Biochemist: The target is a TNase-like domain-containing protein from Robiginitomaculum sp., possibly just one domain of it.

Its sequence is: MAEVLRVVDGDTVAVRALIWPGHRVEVKVRLAGVNTPELFRPSCDQERALAHTAADFVQAHIGAEVELENVRFGKYAGRVVANIRTASGESLGDLLLSAGLAHKQNDRSGWCALVN

The starting 74-residue minibinder is: QNRIANYAAILAQSEDPEIRKKLGRPLAREFFKYLREEYPDISDARARRIVRRFRRMIREGGKEGETFEEFIRQ

This is the structural model for those sequences.
Amino acid sequence: MAEVLRVVDGDTVAVRALIWPGHRVEVKVRLAGVNTPELFRPSCDQERALAHTAADFVQAHIGAEVELENVRFGKYAGRVVANIRTASGESLGDLLLSAGLAHKQNDRSGWCALVN
Amino acid sequence: QNRIANYAAILAQSEDPEIRKKLGRPLAREFFKYLREEYPDISDARARRIVRRFRRMIREGGKEGETFEEFIRQ
């Protein structure tokens, strides 16, 4: 069980995790298996808009407490990679995918529309 | 169990070395019990070697993307 501290972007949240024996540790959690539009350095205006939409979506759906599943080491200190399950039992990654706000990590599709 | 693996990854990635130092040994003790329960044929020597690696990982950090199962197999 982890308390949500803030949404960093669509695929990253900061949490305070309760670990055994009842201690709390702050880490950032990167959602496993998905990519959301880049908030910091978007490649186009569409990606910028979708990045804000994804972050707002996460803020609206994640709730105050979540369960972290299949936690693994992140790229940097202070980060882990995990699945996030909301208090209602929903996978945050699946919610983002269903809303069109994330792609699976092996999907090479971008966020910037090609001119038809 | 998945909880011990989750706690280990979270603890090892903590930027607070004092919490890693404080909780490393208690979590390693639980990990030893887990190894004995999940792998009943494991030798004491192998289990203790894995636990020493586990404690070092908590103190020094883990490998990016490494899962718990991958850690045990080494």

Where is the site?

Structural biologist: It spans target strands carrying Ile19, Trp20, His23, Val25 and Val71 to Phe73, plus the loop from Gly74 to Gly78. All structures and binding effects here are computed, not measured.

Biochemist: Binder loop residue Glu64 rests against target Gly74 and Lys75. Does E64D strengthen binding?

Structural biologist: No, predicted binding stays roughly where it was. Asp64 hydrogen-bonds to the Lys75 backbone but leaves Gly74, perhaps an even trade. Only improvements enter the parent sequence, the best design so far.

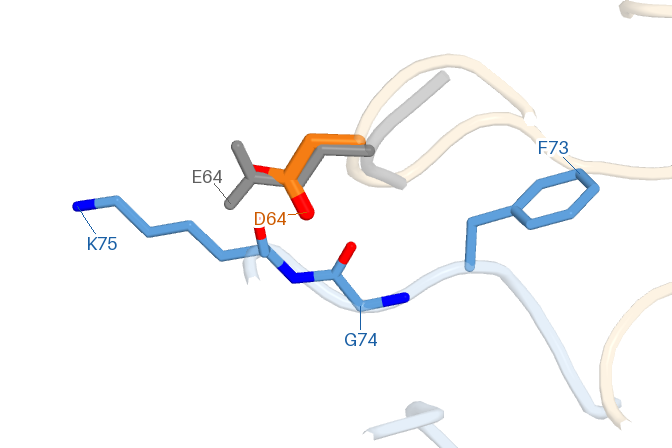
E64D near target Phe73, Gly74 and Lys75, with the old side chain gray, the new one orange and target residues blue. These views use one predicted model apiece and draw its polar contacts as dashes; some don't hold up in repeat predictions, and the text doesn't count them.

Biochemist: Ile10, in binder helix 1, nestles among target Ala17, Ile19, Val25 and Val27. Could I10E cost some grip?

Structural biologist: Yes, the predicted grip loosens. The variant cannot be placed reliably, but burying a charge in this hydrophobic patch is probably costly.

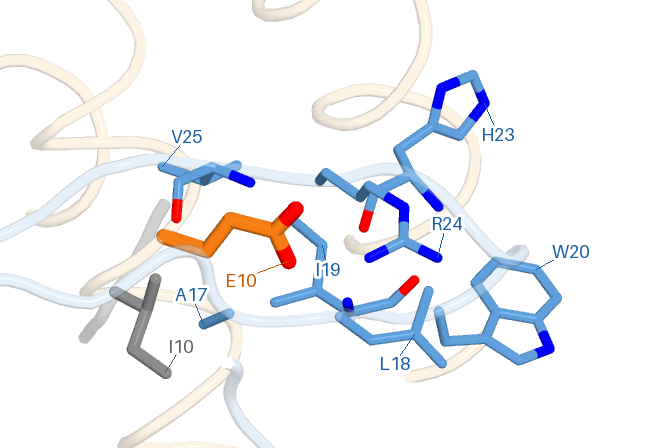
I10E laid onto the parent's pose, near target Ala17, Ile19 and Val25.

Biochemist: Pro26, in binder helix 2, lies against target Trp20. How does P26M affect binding?

Structural biologist: It probably underperforms the parent sequence, by prediction. Its placement is uncertain, so a preference for proline's compact ring is only a guess.

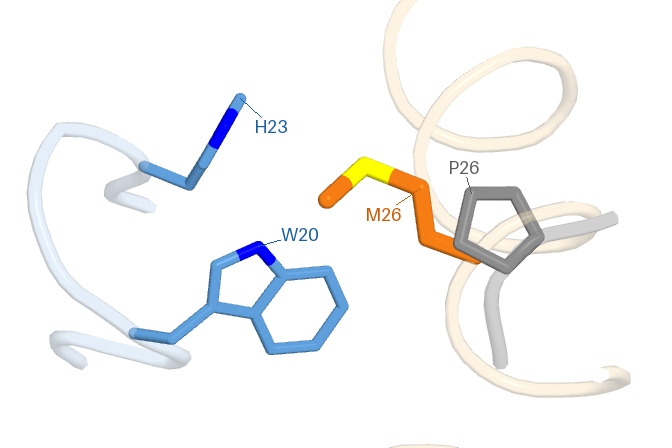
P26M near target Trp20 and His23.

Biochemist: The binder's next residue, Leu27, only grazes target Trp20. How does L27R compare in affinity?

Structural biologist: It is predicted to fall short of the parent sequence. No dependable arrangement emerges; arginine may disturb the binder's own hydrophobic packing.

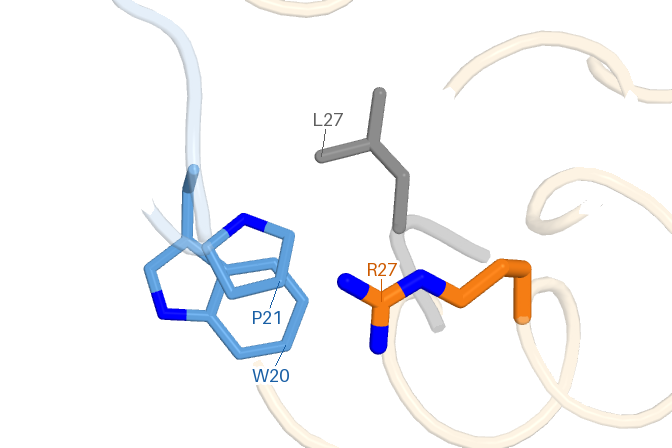
L27R laid onto the parent's pose, near target Trp20 and Pro21.

Biochemist: Glu30, in binder helix 2, touches target Trp20. E30Y and the parent sequence bind about equally: true or false?

Structural biologist: True, as modelled. Tyr30 and binder Leu27 both meet Trp20, without evident benefit.

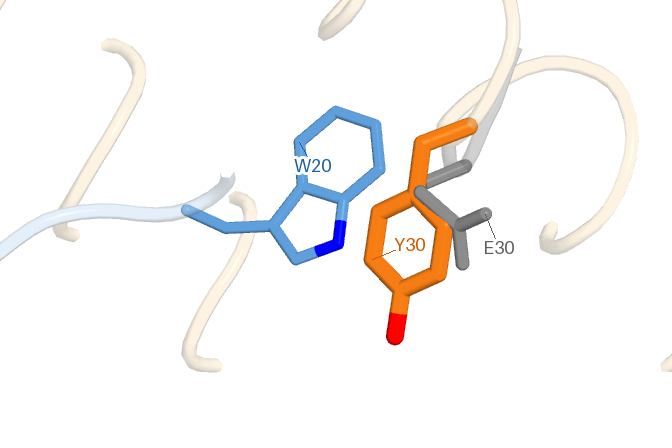
E30Y beside target Trp20.

Biochemist: Ala9, in binder helix 1, contacts target Val71 and Arg72. How does A9V stack up?

Structural biologist: Ahead in predicted binding, so it becomes the parent sequence. Val9 also reaches target Phe73, whose backbone gains a hydrogen bond with that of binder Glu66. Valine probably fills space that alanine leaves empty.

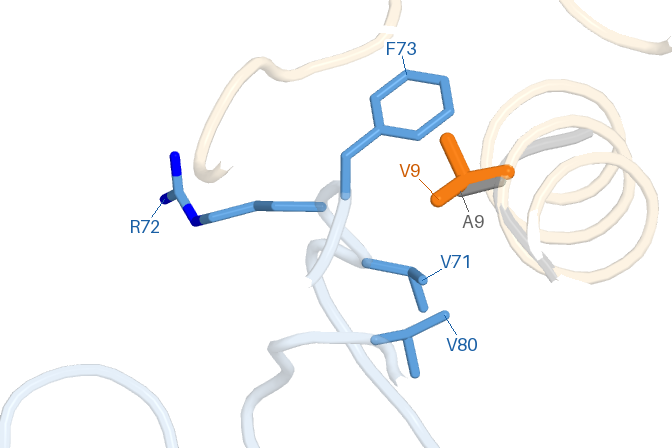
A9V near target Val71, Arg72, Phe73 and Val80.

Biochemist: Leu11, in the same binder helix, brushes target Ile19. Does L11S strengthen the hold?

Structural biologist: No, the computed hold is about the same. Ser11 skims target Ile19 and Trp20, and contacts shift elsewhere, with binder Glu30 hydrogen-bonding to Trp20. Position 11 seems peripheral.

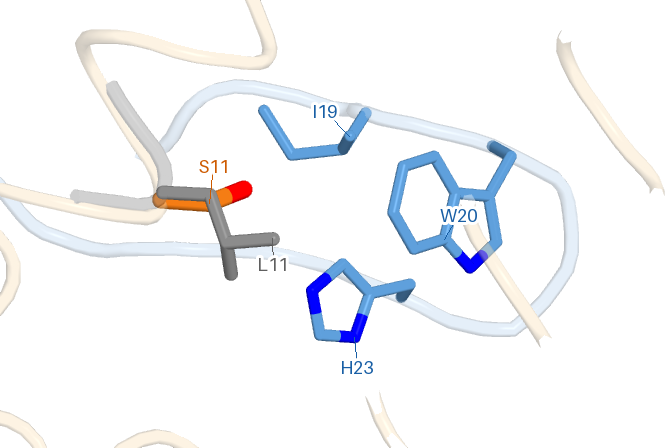
L11S near target Ile19, Trp20 and His23.

Biochemist: Could E30F, where binder Glu30 meets target Trp20, loosen the grip?

Structural biologist: No, the predicted grip stays as before. Phe30 keeps that contact and binder Leu23 joins it. As with tyrosine, an aromatic ring apparently offers no advantage.

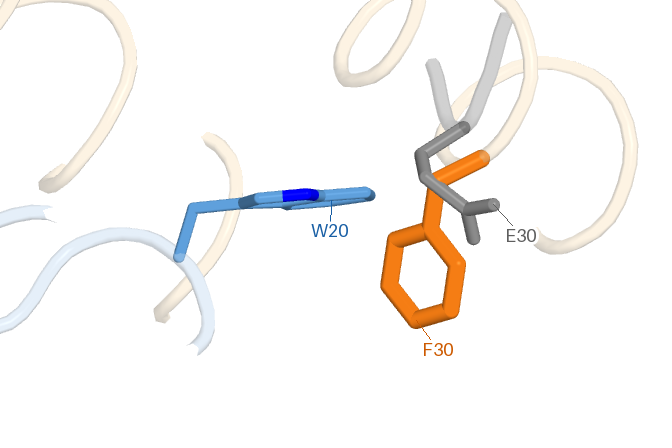
E30F beside target Trp20.

Biochemist: Tyr7, in binder helix 1, leans on target Ile19. How do you rate Y7V?

Structural biologist: It probably matches the parent sequence in modelled binding. Val7 still reaches that isoleucine, suggesting the ring is dispensable.

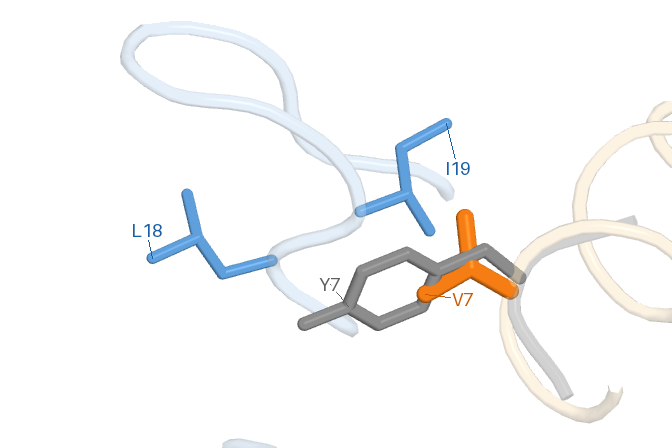
Y7V near target Leu18 and Ile19.

Biochemist: Binder Val9 sits against target Val71, Arg72 and Phe73. How does V9W compare in affinity?

Structural biologist: Its predicted affinity falls short. Trp9 touches the same residues, but the backbone bond between binder Glu66 and target Phe73 disappears. Tryptophan may crowd a space that valine fits.

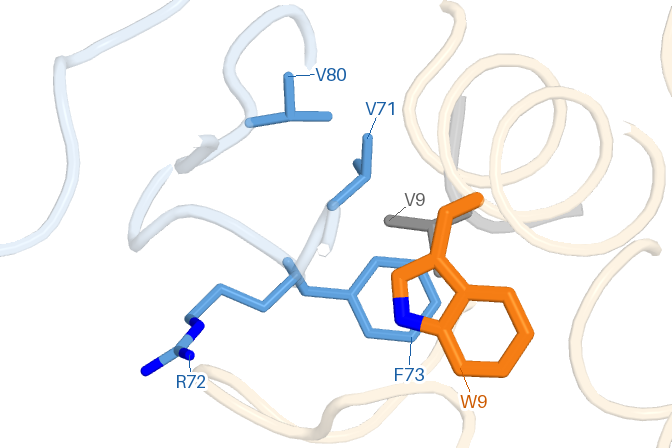
V9W near target Val71, Arg72, Phe73 and Val80.

Biochemist: The binder's Ser14, in a loop, and its own Ile19, in helix 2, both graze target Val25. S14N+I19Y leaves binding about equal: true or false?

Structural biologist: False; predicted binding is far better, and both mutations are kept. Tyr19 rests on Val25 and hydrogen-bonds to target His23, while Asn14 still only grazes Val25. Binder Gln13 gains a bond to the target Gly74 backbone, and binder Arg3 a salt bridge to target Glu67. Tyrosine's ring and hydroxyl plausibly suit this mixed surface, but neither mutation can take sole credit.

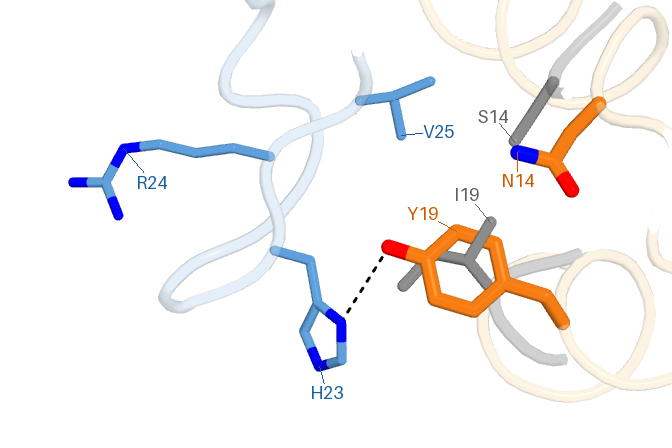
S14N+I19Y near target His23, Arg24 and Val25.

Biochemist: Binder Pro26 touches target Trp20, and binder loop residue Thr67 touches target Arg72. Where does P26S+T67M stand against the parent sequence?

Structural biologist: Behind it in predicted binding. Both positions keep their partners, so contacts don't explain the drop. Losing proline may matter, as with P26M, but Met67 could also be responsible.

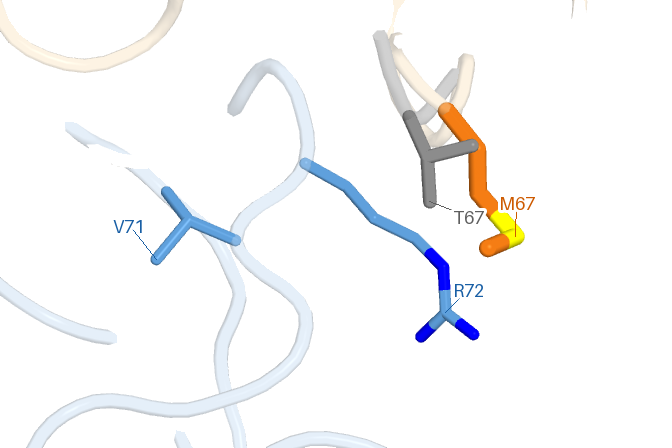
T67M near target Val71 and Arg72.

Biochemist: In that binder loop, Lys63 brushes target Phe73, and Glu66 pairs with it backbone to backbone. Does K63Y+E66M strengthen binding?

Structural biologist: No, predicted binding gets far weaker. Both contacts persist, though binder Arg3 loses its salt bridge. Replacing two charges with greasier groups might unsettle the loop, but the local contacts offer no explanation.

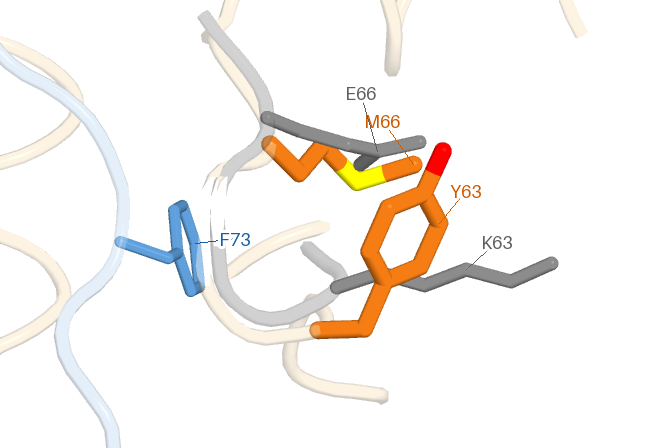
K63Y+E66M near target Phe73.

Biochemist: Phe54, in binder helix 3, makes no lasting target contact. Could F54L cost some grip?

Structural biologist: No, the modelled grip tightens, and the mutation is kept. Leu54 also lacks a steady partner, while binder Glu15 regains contact with target Ala77. The effect is presumably indirect, through internal packing.

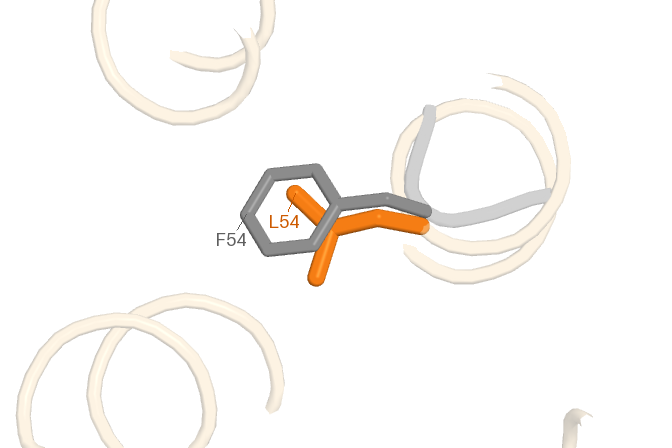
F54L, with no target residue close enough to draw.

Biochemist: Binder Tyr7 still leans on target Ile19. How does Y7L affect binding?

Structural biologist: It is expected to outperform the parent sequence, and replaces it. Leu7 keeps that contact, and binder Ile10 now meets the same isoleucine, though it leaves target Val25. Leucine may fit this hydrophobic spot better than bulky tyrosine or short valine.

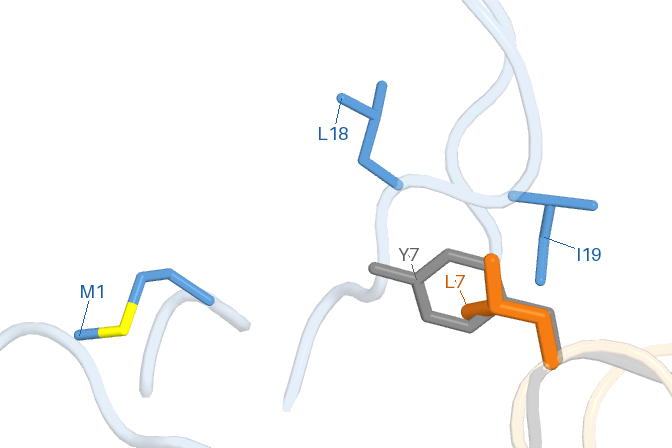
Y7L near target Met1, Leu18 and Ile19.

Biochemist: Binder Glu66 bonds to the target Phe73 backbone, and Glu70, in binder helix 4, forms a salt bridge with target Arg72. How does E66V+E70Y compare in affinity?

Structural biologist: It falls far short in the prediction. Val66 touches Phe73 without the backbone bond, Tyr70 has no stable target contact, and binder Gln13 loses its bonds to target Gly74, Tyr76 and Arg79. These polar losses probably matter, though the mutations' effects cannot be separated.

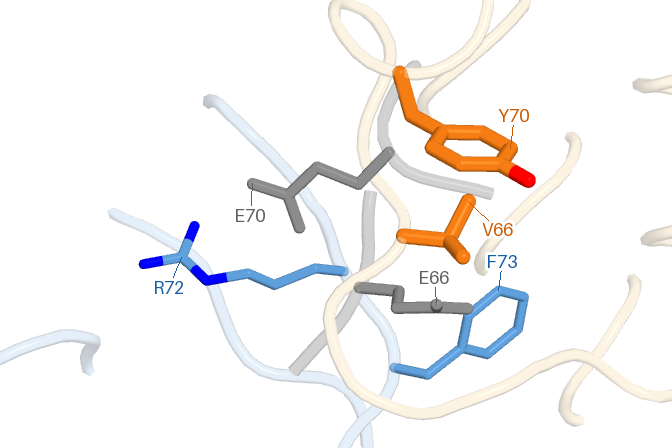
E66V+E70Y near target Arg72 and Phe73.

Biochemist: Binder Asn14 only skims target Val25. N14A binds about as well as the parent sequence: true or false?

Structural biologist: False; computed binding is far worse. Ala14 lightly touches target Val25, Glu26 and Val27, but binder Gln13 loses its bond to target Gly74, and binder Leu23 leaves target Ile19 and His23. Asparagine may support a loop shape that positions those binder residues.

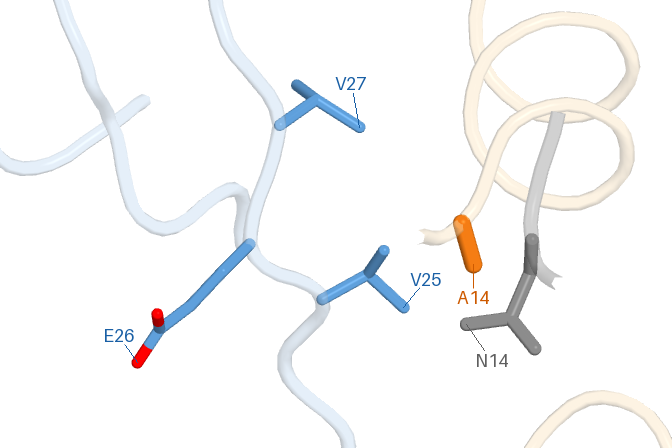
N14A near target Val25, Glu26 and Val27.

Biochemist: Asn6, in binder helix 1, hydrogen-bonds to the target Val71 backbone, and Leu23, in helix 2, contacts target Ile19 and His23. How does N6D+L23E stack up?

Structural biologist: Far behind in predicted binding. Asp6 keeps the bond, while Glu23 retains only His23. A charge beside the target's isoleucine is a plausible cause, but Asp6 may contribute.

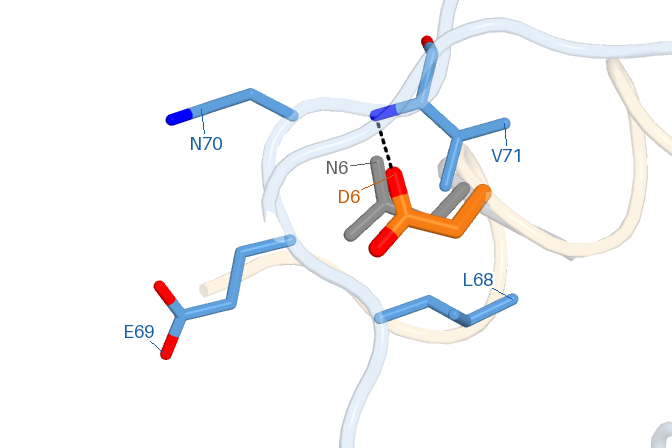
N6D near target Leu68, Glu69, Asn70 and Val71.

Biochemist: Which design is best overall?

Structural biologist: The one carrying Y7L+A9V+S14N+I19Y+F54L, predicted to bind far better than the start, with a confidently modelled interface.

Its sequence is: QNRIANLAVILAQNEDPEYRKKLGRPLAREFFKYLREEYPDISDARARRIVRRLRRMIREGGKEGETFEEFIRQ

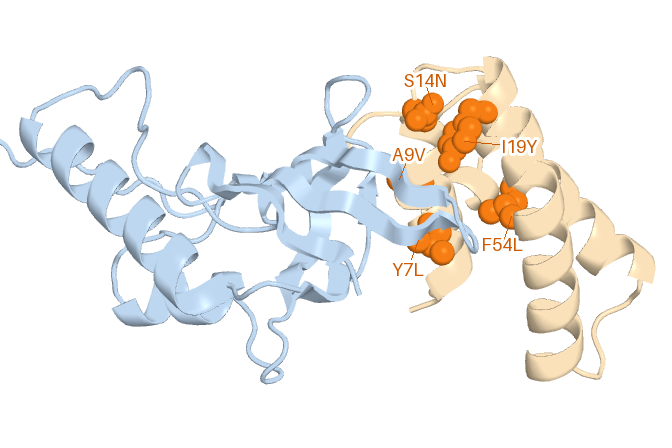
The final complex, with the target pale blue, the binder pale orange and side chains that differ from the start as orange spheres.

Biochemist: What does this target want from a binder?

Structural biologist: The predictions favor medium-sized aliphatic side chains on binder helix 1: Leu7 and Ile10 against target Ile19, and Val9 against target Val71 to Phe73. On helix 2, the favored design sets Tyr19 and Leu23 against target His23, and compact Pro26 and hydrophobic Leu27 against target Trp20.

Polar contacts complete the interface. Binder Asn6 and Gln13 hydrogen-bond to the target backbone, Gly65 and Glu66 pair their backbones with target Phe73, and acidic Glu70 meets target Arg72. Binder Asn14 and Leu54 seem to help indirectly, while positions 11 and 30 tolerate the mutations tried.

The predictions disfavor glutamate at binder position 10, arginine at 27, tryptophan at 9, alanine at 14 and methionine at 26. From paired mutations only, they also argue against adding acids at 6 and 23, or removing the charges at 63, 66 and 70.